# A minibinder on a strand of an archaeal phosphoesterase

The starting design is a 64-residue minibinder directed at a phosphoesterase from Candidatus Verstraetearchaeota archaeon. All structures and outcomes here are computed, and none has been confirmed by experiment.

Target sequence: MLNARSLEKLKTLLILSDTHSTSLKQLPKQILDKLSEVDLVLHAGDHTEEGFYDELSSACKLYAVHGNMDSQELKHKLPRSLTIEVKGVKIGLTHPAEGGLPLGIEKRVISAFKDVDVIVYGHTHRASHSKRDNILLINPGSATGAFPALSKTYAILRVEDEKVSFEIIKV

Starting design: MEVLYEHDLGDNRTAYLVRDEDGDVYVGLEVEDVFIKFEWDLSEVDLESWTEEEFIEFVEERLR

Modelled complex:
């Protein structure tokens, strides 16, 4: 189970969402450069085309969920949500359904998971973070600045020994 | 946790059909030292009724 690589203390995750793109070239170069540097990439949905997804998946270790604007092919291929455990930290990934008031979205994403430490979600195109019921909630915003986003944003999660830190970054 | 089926996808990736302690059945994937639990939108599909062949076809299509 444990080997030299498994004993590394730190894993770095790149967190993207709401790219609304047809090809990988539409990502900012700052983000493209990170694809080979991080341990994993999580995409919280609304890619939206299979071409973008296929290229991203070929360029990194990617785990993704579908969003409401994703193509029918991606909605079929990708899960609605997933939970990944990294270094003892349980991370939920989801793209919440349309509708509802902004005040309700955090409750909705929390109700989608059991026993998680972090939830990453998309949909609003608004980078944000909060803590609710001892769960860290992170929305990375739109990596490409897709409307209604005002800027291009992403997040970095660093996981070590059951602890997590994060940074939301404006391109 | 009870493994109902498992399927080698190559490249150190193994898919599982698993029943957890609460009795819920789900598809999981083990890649190196990472485990992922998935939930697809399969509202009319009962995972507990799957044959091994149905499980393999599903994960080959979606996780290969």

The binder lays its fourth strand alongside a target strand. Backbone hydrogen bonds join binder Phe35 to target Glu85, binder Lys37 to target Thr83, and binder Glu39 to target Arg80 and Ser81. Around these rungs, binder Val34, Ile36, Phe38 and Trp40 cover a hydrophobic patch formed by target Tyr63, Leu78, Pro79, Leu82 and Ile84.

Salt bridges line the rim: binder Asp22 meets target Lys114, binder Glu32 meets target Lys61, and binder Glu39 and Asp41 share target Arg80. From the binder's second helix, Glu61 and Arg62 reach target His76. Each variant is built on, and compared with, the best design so far, called the parent.

## I36L and W40L

The predicted interaction of the I36L, W40L variant loses strength against the parent. Binder Leu36 keeps the hydrophobic partners of the isoleucine. In the loop after the strand, however, binder Trp40 covered target Leu78 and Pro79 and hydrogen-bonded to the Lys77 backbone, whereas the smaller leucine only grazes Pro79. That lost coverage is a likely cause, though neither substitution is tested alone. Both are discarded.

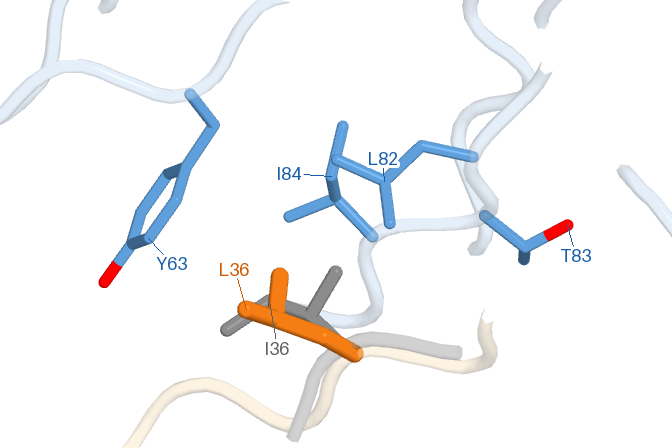
I36L beside target Tyr63, Leu82, Thr83 and Ile84, with the old side chain gray, the new one orange and target residues blue. Only one of the repeated predictions is pictured each time, with dashes for its possible hydrogen bonds; the text counts only contacts that most of the models share.

## E39W, W40F and R62E

Carrying E39W, W40F and R62E, the binder forms a weaker modelled interaction than the parent, which stays. Binder Trp39 preserves the strand pairing but cannot form a salt bridge with target Arg80, and the bridge from binder Asp41 also disappears. Binder Glu62 gives up the hydrogen bonds to target His76. Binder Phe40 still covers target Leu78 and Pro79, so the polar losses are the likelier explanation.

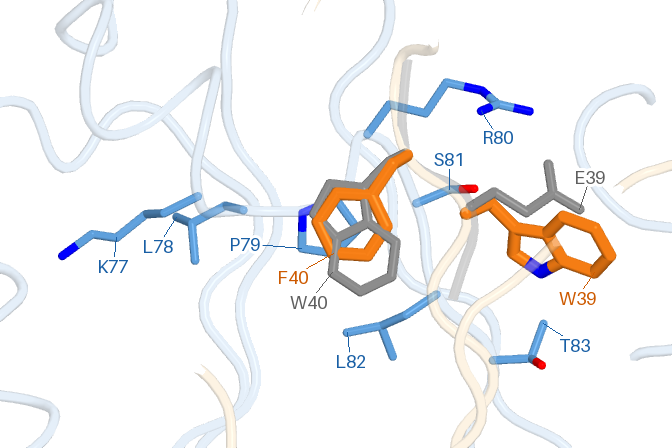
W40F and E39W beside the target segment from Lys77 to Thr83.

## D20E, K37R and R62A

Predicted affinity for the D20E, K37R, R62A variant stays about the same, and the parent is retained. Binder position 20 has no lasting target contact in either form, and binder Arg37 keeps the backbone bond to target Thr83. Binder Ala62 abandons target His76 and Lys77, suggesting that the arginine's contacts there are dispensable, unless the other substitutions compensate.

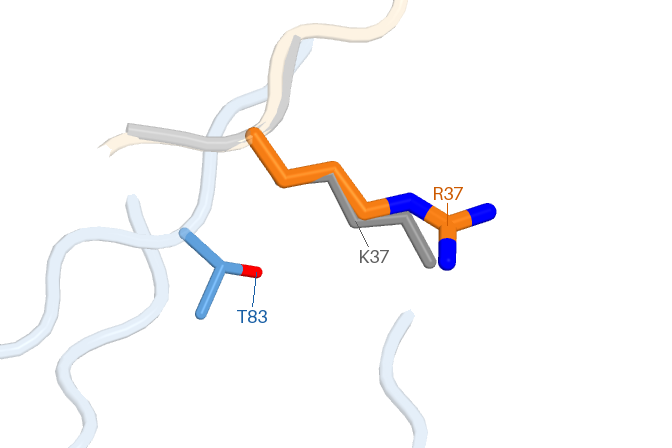
K37R beside target Thr83.

## E39L and R62W

With E39L and R62W, predicted affinity is severely compromised, and the variant is dropped. In the parent, binder Glu39 pairs with target Arg80 and binder Arg62 hydrogen-bonds to target His76. Both charged side chains become hydrophobic here, but the variant cannot be placed reliably on the target, so no specific contact explains the decline.

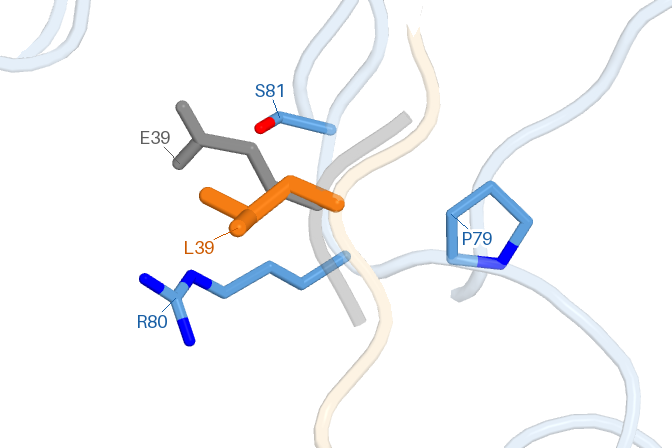
E39L with target Pro79, Arg80 and Ser81.

## D24Q, I36T, K37S and E61T

Computationally, the binder carrying D24Q, I36T, K37S and E61T binds less favorably than the parent, which remains in place. Binder Thr36 still touches target Tyr63, Leu82 and Ile84, but brings a hydroxyl and less hydrocarbon to an oily patch, plausibly a poor trade. Binder Ser37 maintains the strand pairing, while Gln24 loses a glancing contact with target Lys114 and binder Thr61 loses the hydrogen bond to target His76.

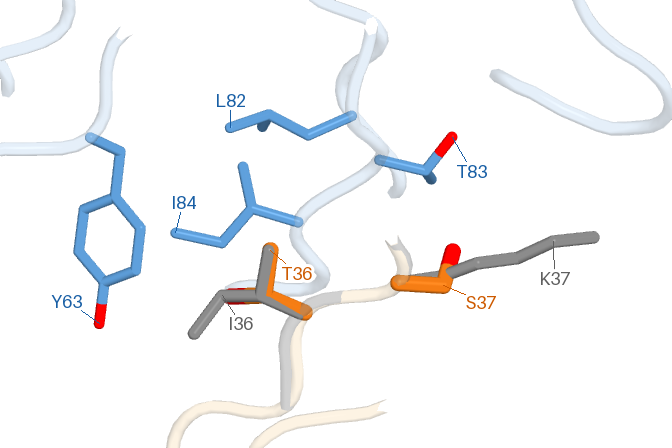
I36T and K37S against target Tyr63, Leu82, Thr83 and Ile84.

## K37R and W40F

The modelled interaction of the K37R, W40F variant gains strength, making it the new parent. Binder Phe40 lacks the tryptophan's hydrogen bond to target Lys77 yet still lies on Leu78 and Pro79, so an aromatic ring appears sufficient. Binder Arg37 keeps its backbone bond and approaches the like-charged target Lys114, which gains a salt bridge from binder Asp20. Both substitutions appeared earlier in other company without a net gain, and neither can claim this one alone.

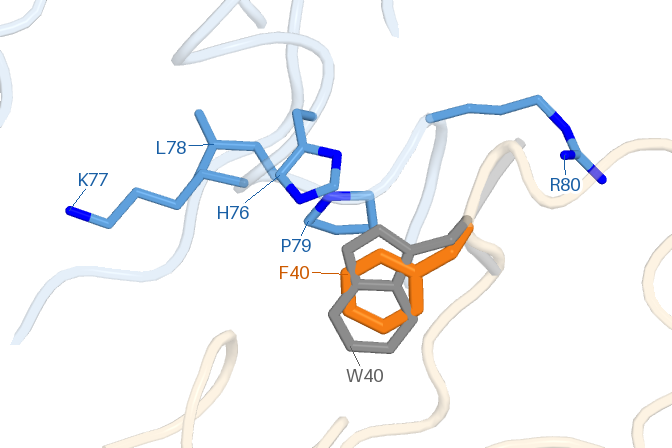
W40F beside the target segment from His76 to Arg80.

## V31A, F35Y and L47Q

Carrying V31A, F35Y and L47Q, the binder forms a stronger predicted interaction, and all three are carried forward. Local contacts hardly change: binder Ala31 brushes target Tyr63, binder Tyr35 keeps the backbone bond to target Glu85, and binder Gln47 remains outside the interface.

Elsewhere, binder Asp33 gains a salt bridge with target Lys11. Target Lys114 loses its bridges to binder Asp20 and Asp24 but also its closeness to binder Arg37. This rearrangement of charges may contribute to the gain.

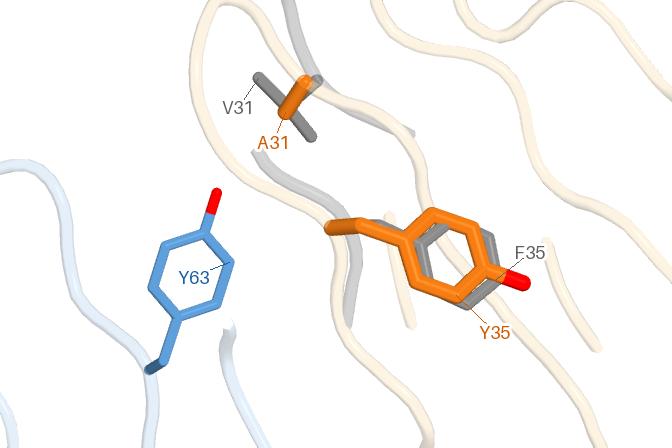
F35Y and V31A with target Tyr63.

## L9F, S49R and E53Q

Predicted affinity for the L9F, S49R, E53Q variant is essentially unchanged, and the substitutions are not kept. Binder position 9 lies in a loop, 49 in the first helix and 53 in the second. None engages the target consistently before or after, which fits the neutral result.

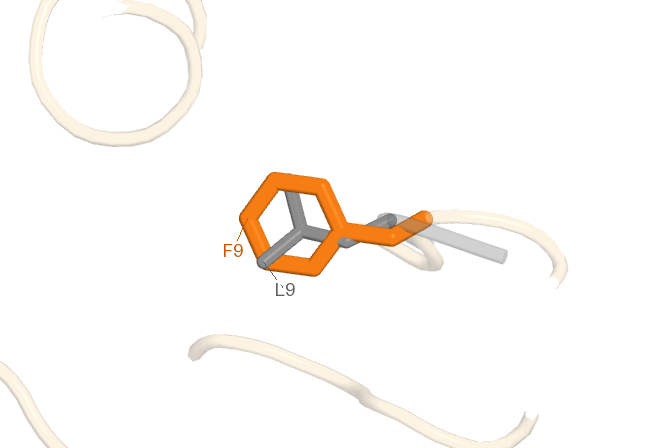
L9F, with no target residue near enough to be drawn.

## L9F, E30Q, V45E and D46E

With L9F, E30Q, V45E and D46E, predicted affinity is improved, and this variant becomes the parent. Binder Phe9 sits in a loop, Gln30 in the third strand, and Glu45 and Glu46 in the first helix. Like the residues they replace, none makes a persistent target contact, so the contacts leave the gain unexplained.

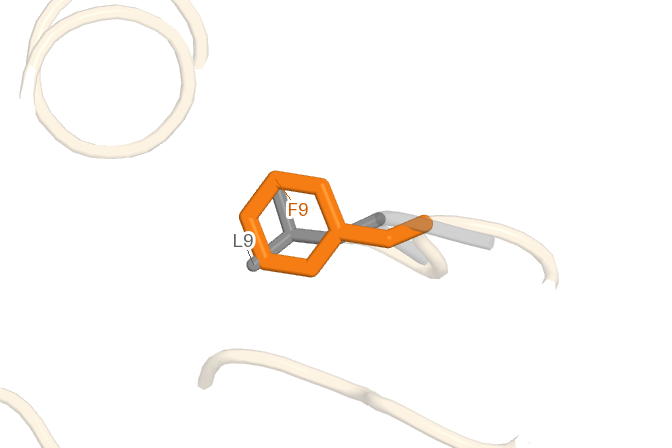
L9F, without any target residue in drawing range.

## Y35F, F40Y, D41I and R62V

The computed interaction of the Y35F, F40Y, D41I, R62V variant loses strength, and the parent stands. Binder Phe35 preserves the strand pairing. Binder Tyr40 still covers target Leu78 and Pro79 but lacks the backbone hydrogen bond that the parent's Phe40 makes to target Arg80. Binder Asp41, which now hydrogen-bonds to target His66, becomes an isoleucine that cannot, and binder Val62 releases target His76. The combined loss of polar contacts may account for the result.

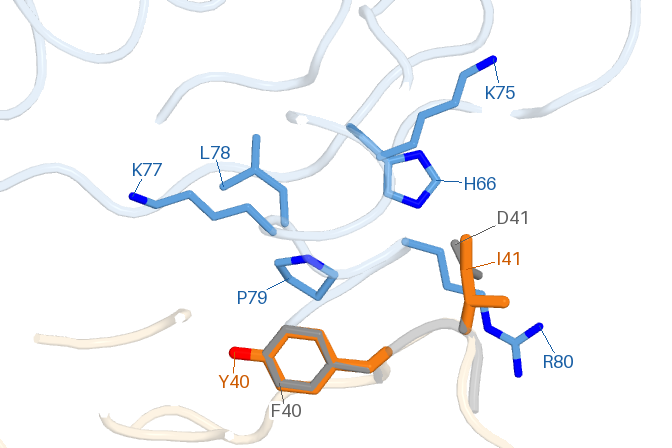
F40Y and D41I near target His66, Lys75, Leu78, Pro79 and Arg80.

## A31V, E39K, D41Q and R62E

Carrying A31V, E39K, D41Q and R62E, the binder forms a far weaker predicted interaction and is set aside. Binder Lys39 retains the backbone bonds but replaces the acidic partner of target Arg80 with a positive charge, probably the main penalty. Binder Glu62 also loses target His76 and only skims Lys77. Binder Gln41 keeps the hydrogen bond to target His66, and binder Val31 meets target Tyr63 as lightly as alanine does.

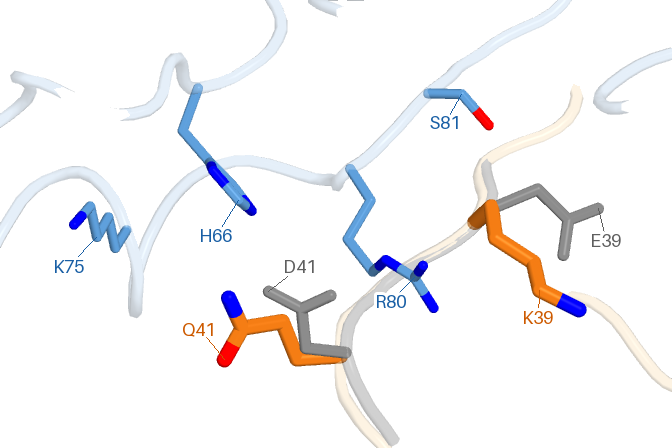
E39K and D41Q near target His66, Lys75, Arg80 and Ser81.

## R37A and R62Y

Predicted affinity for the R37A, R62Y variant goes down, so neither is adopted. Binder Ala37 still pairs with target Thr83 through its backbone. Binder Tyr62 rests against target His76 and Lys77 and hydrogen-bonds to the histidine, but misses the arginine's additional bond to its backbone. Backbone bonds from binder Phe40 and Glu61 also vanish, hinting at a shift in how this end of the binder sits.

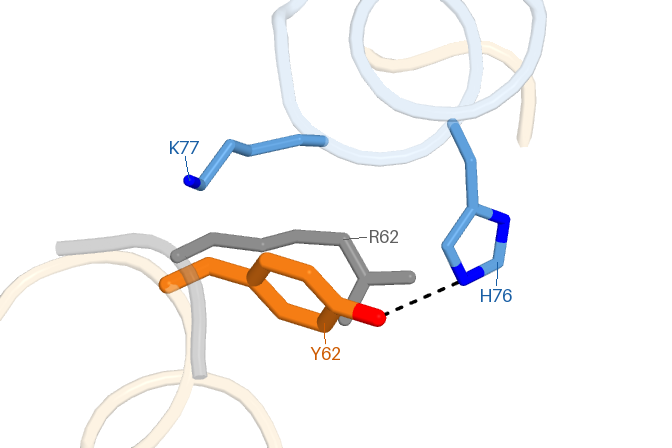
R62Y against target His76 and Lys77.

## D22N, E32D, D33S and R62M

With D22N, E32D, D33S and R62M, expected affinity is compromised, and the parent is kept. Binder Asn22 stays at the fringe of target Lys114, and the shorter binder Asp32 still bridges to target Lys61. Binder Ser33, however, forfeits salt bridges to target Lys11 and Lys87, while binder Met62 loses target His76. Removing an acid that serves two lysines is a plausible cost.

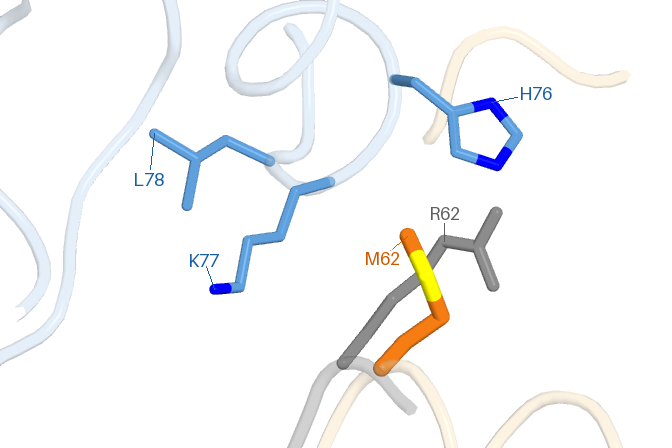
R62M beside target His76, Lys77 and Leu78.

## L29I, E32K, I36A and D41E

Computationally, the binder carrying L29I, E32K, I36A and D41E binds far less favorably than the parent and is discarded. Binder Lys32 turns the salt bridge with target Lys61 into a meeting of like charges. Binder Ala36 reaches target Tyr63 but no longer Leu82 or Ile84. Repulsion and lost packing probably compound each other. In addition, binder Glu41 leaves target His66 to lie against Arg80, and binder Ile29 loses a faint contact with target Tyr63.

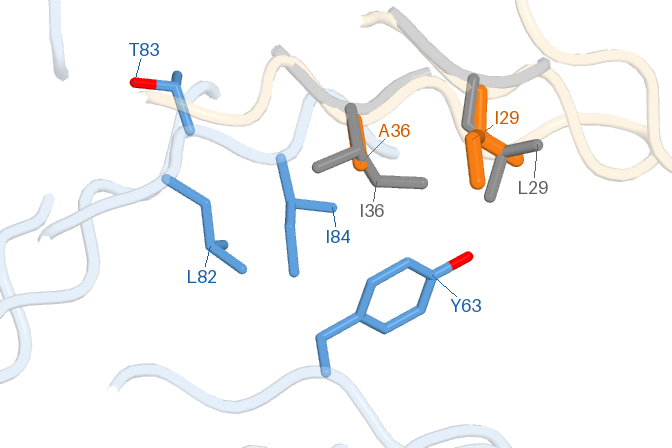
I36A and L29I with target Tyr63, Leu82, Thr83 and Ile84.

## F38L, E39D, D41N and E61N

The predicted interaction of the F38L, E39D, D41N, E61N variant loses strength, leaving the parent in place. Binder Asp39 retains the salt bridge to target Arg80 and adds a hydrogen bond to Ser81. Binder Leu38 still touches target Pro79 and Leu82, though perhaps less fully than a ring. Binder Asn41 switches from target His66 to Arg80, and binder Asn61 loses the backbone bond to target Lys77. No single change clearly explains the decline.

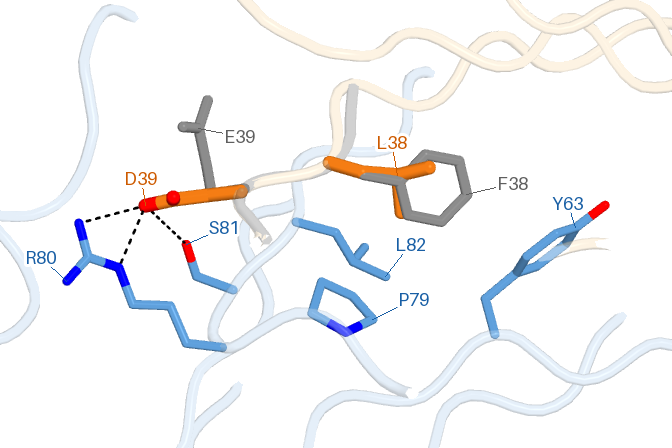
E39D and F38L beside target Tyr63, Pro79, Arg80, Ser81 and Leu82.

## A31V, E32G and Q47S

Carrying A31V, E32G and Q47S, the binder forms a weaker modelled interaction and does not replace the parent. Binder Val31 merely brushes target Lys61 and Tyr63, and binder Ser47 stays outside the interface. Binder Gly32 removes the salt bridge to target Lys61 and may loosen its loop, making it the likeliest cause.

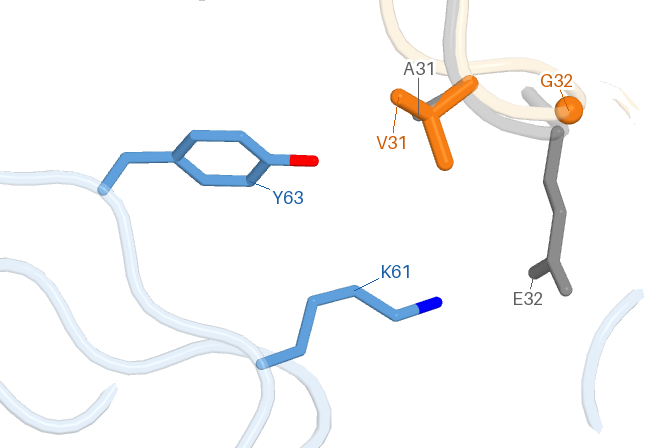
A31V and E32G near target Lys61 and Tyr63.

## The resulting design

The best design overall is the parent established by L9F, E30Q, V45E and D46E, which also inherits K37R, W40F, V31A, F35Y and L47Q. Its predicted binding is far better than that of the starting design, and its interface is modelled with confidence.

Final sequence: MEVLYEHDFGDNRTAYLVRDEDGDVYVGLQAEDVYIRFEFDLSEEEQESWTEEEFIEFVEERLR

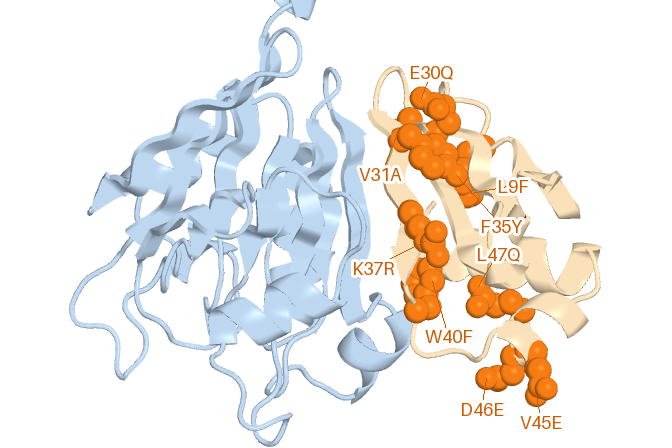
The final complex, with the target pale blue, the binder pale orange and side chains that differ from the start as orange spheres.

## What this target wants from a binder

The predictions favor a strand that pairs with target Arg80 to Glu85 through the backbone of binder positions 35, 37 and 39. Its hydrophobic face should be well filled, with valine at 34, isoleucine at 36 and phenylalanine at 38 and 40. The best design has tyrosine at 35 and arginine at 37, although the pairing survives other side chains.

Around that strand, the predictions favor acids facing the target's basic rim: binder Glu32 for target Lys61, binder Asp33 for target Lys11 and Lys87, and binder Glu39 for target Arg80. Binder Asp41 and Arg62 add hydrogen bonds to target His66 and His76, respectively, though one variant tolerates alanine at 62.

Because the substitutions come in groups, these preferences are inferences. The clearest things to avoid are lysine at binder position 32 or 39, loss of the rim acids, a small or polar residue at 36, and loss of the aromatic ring at 40.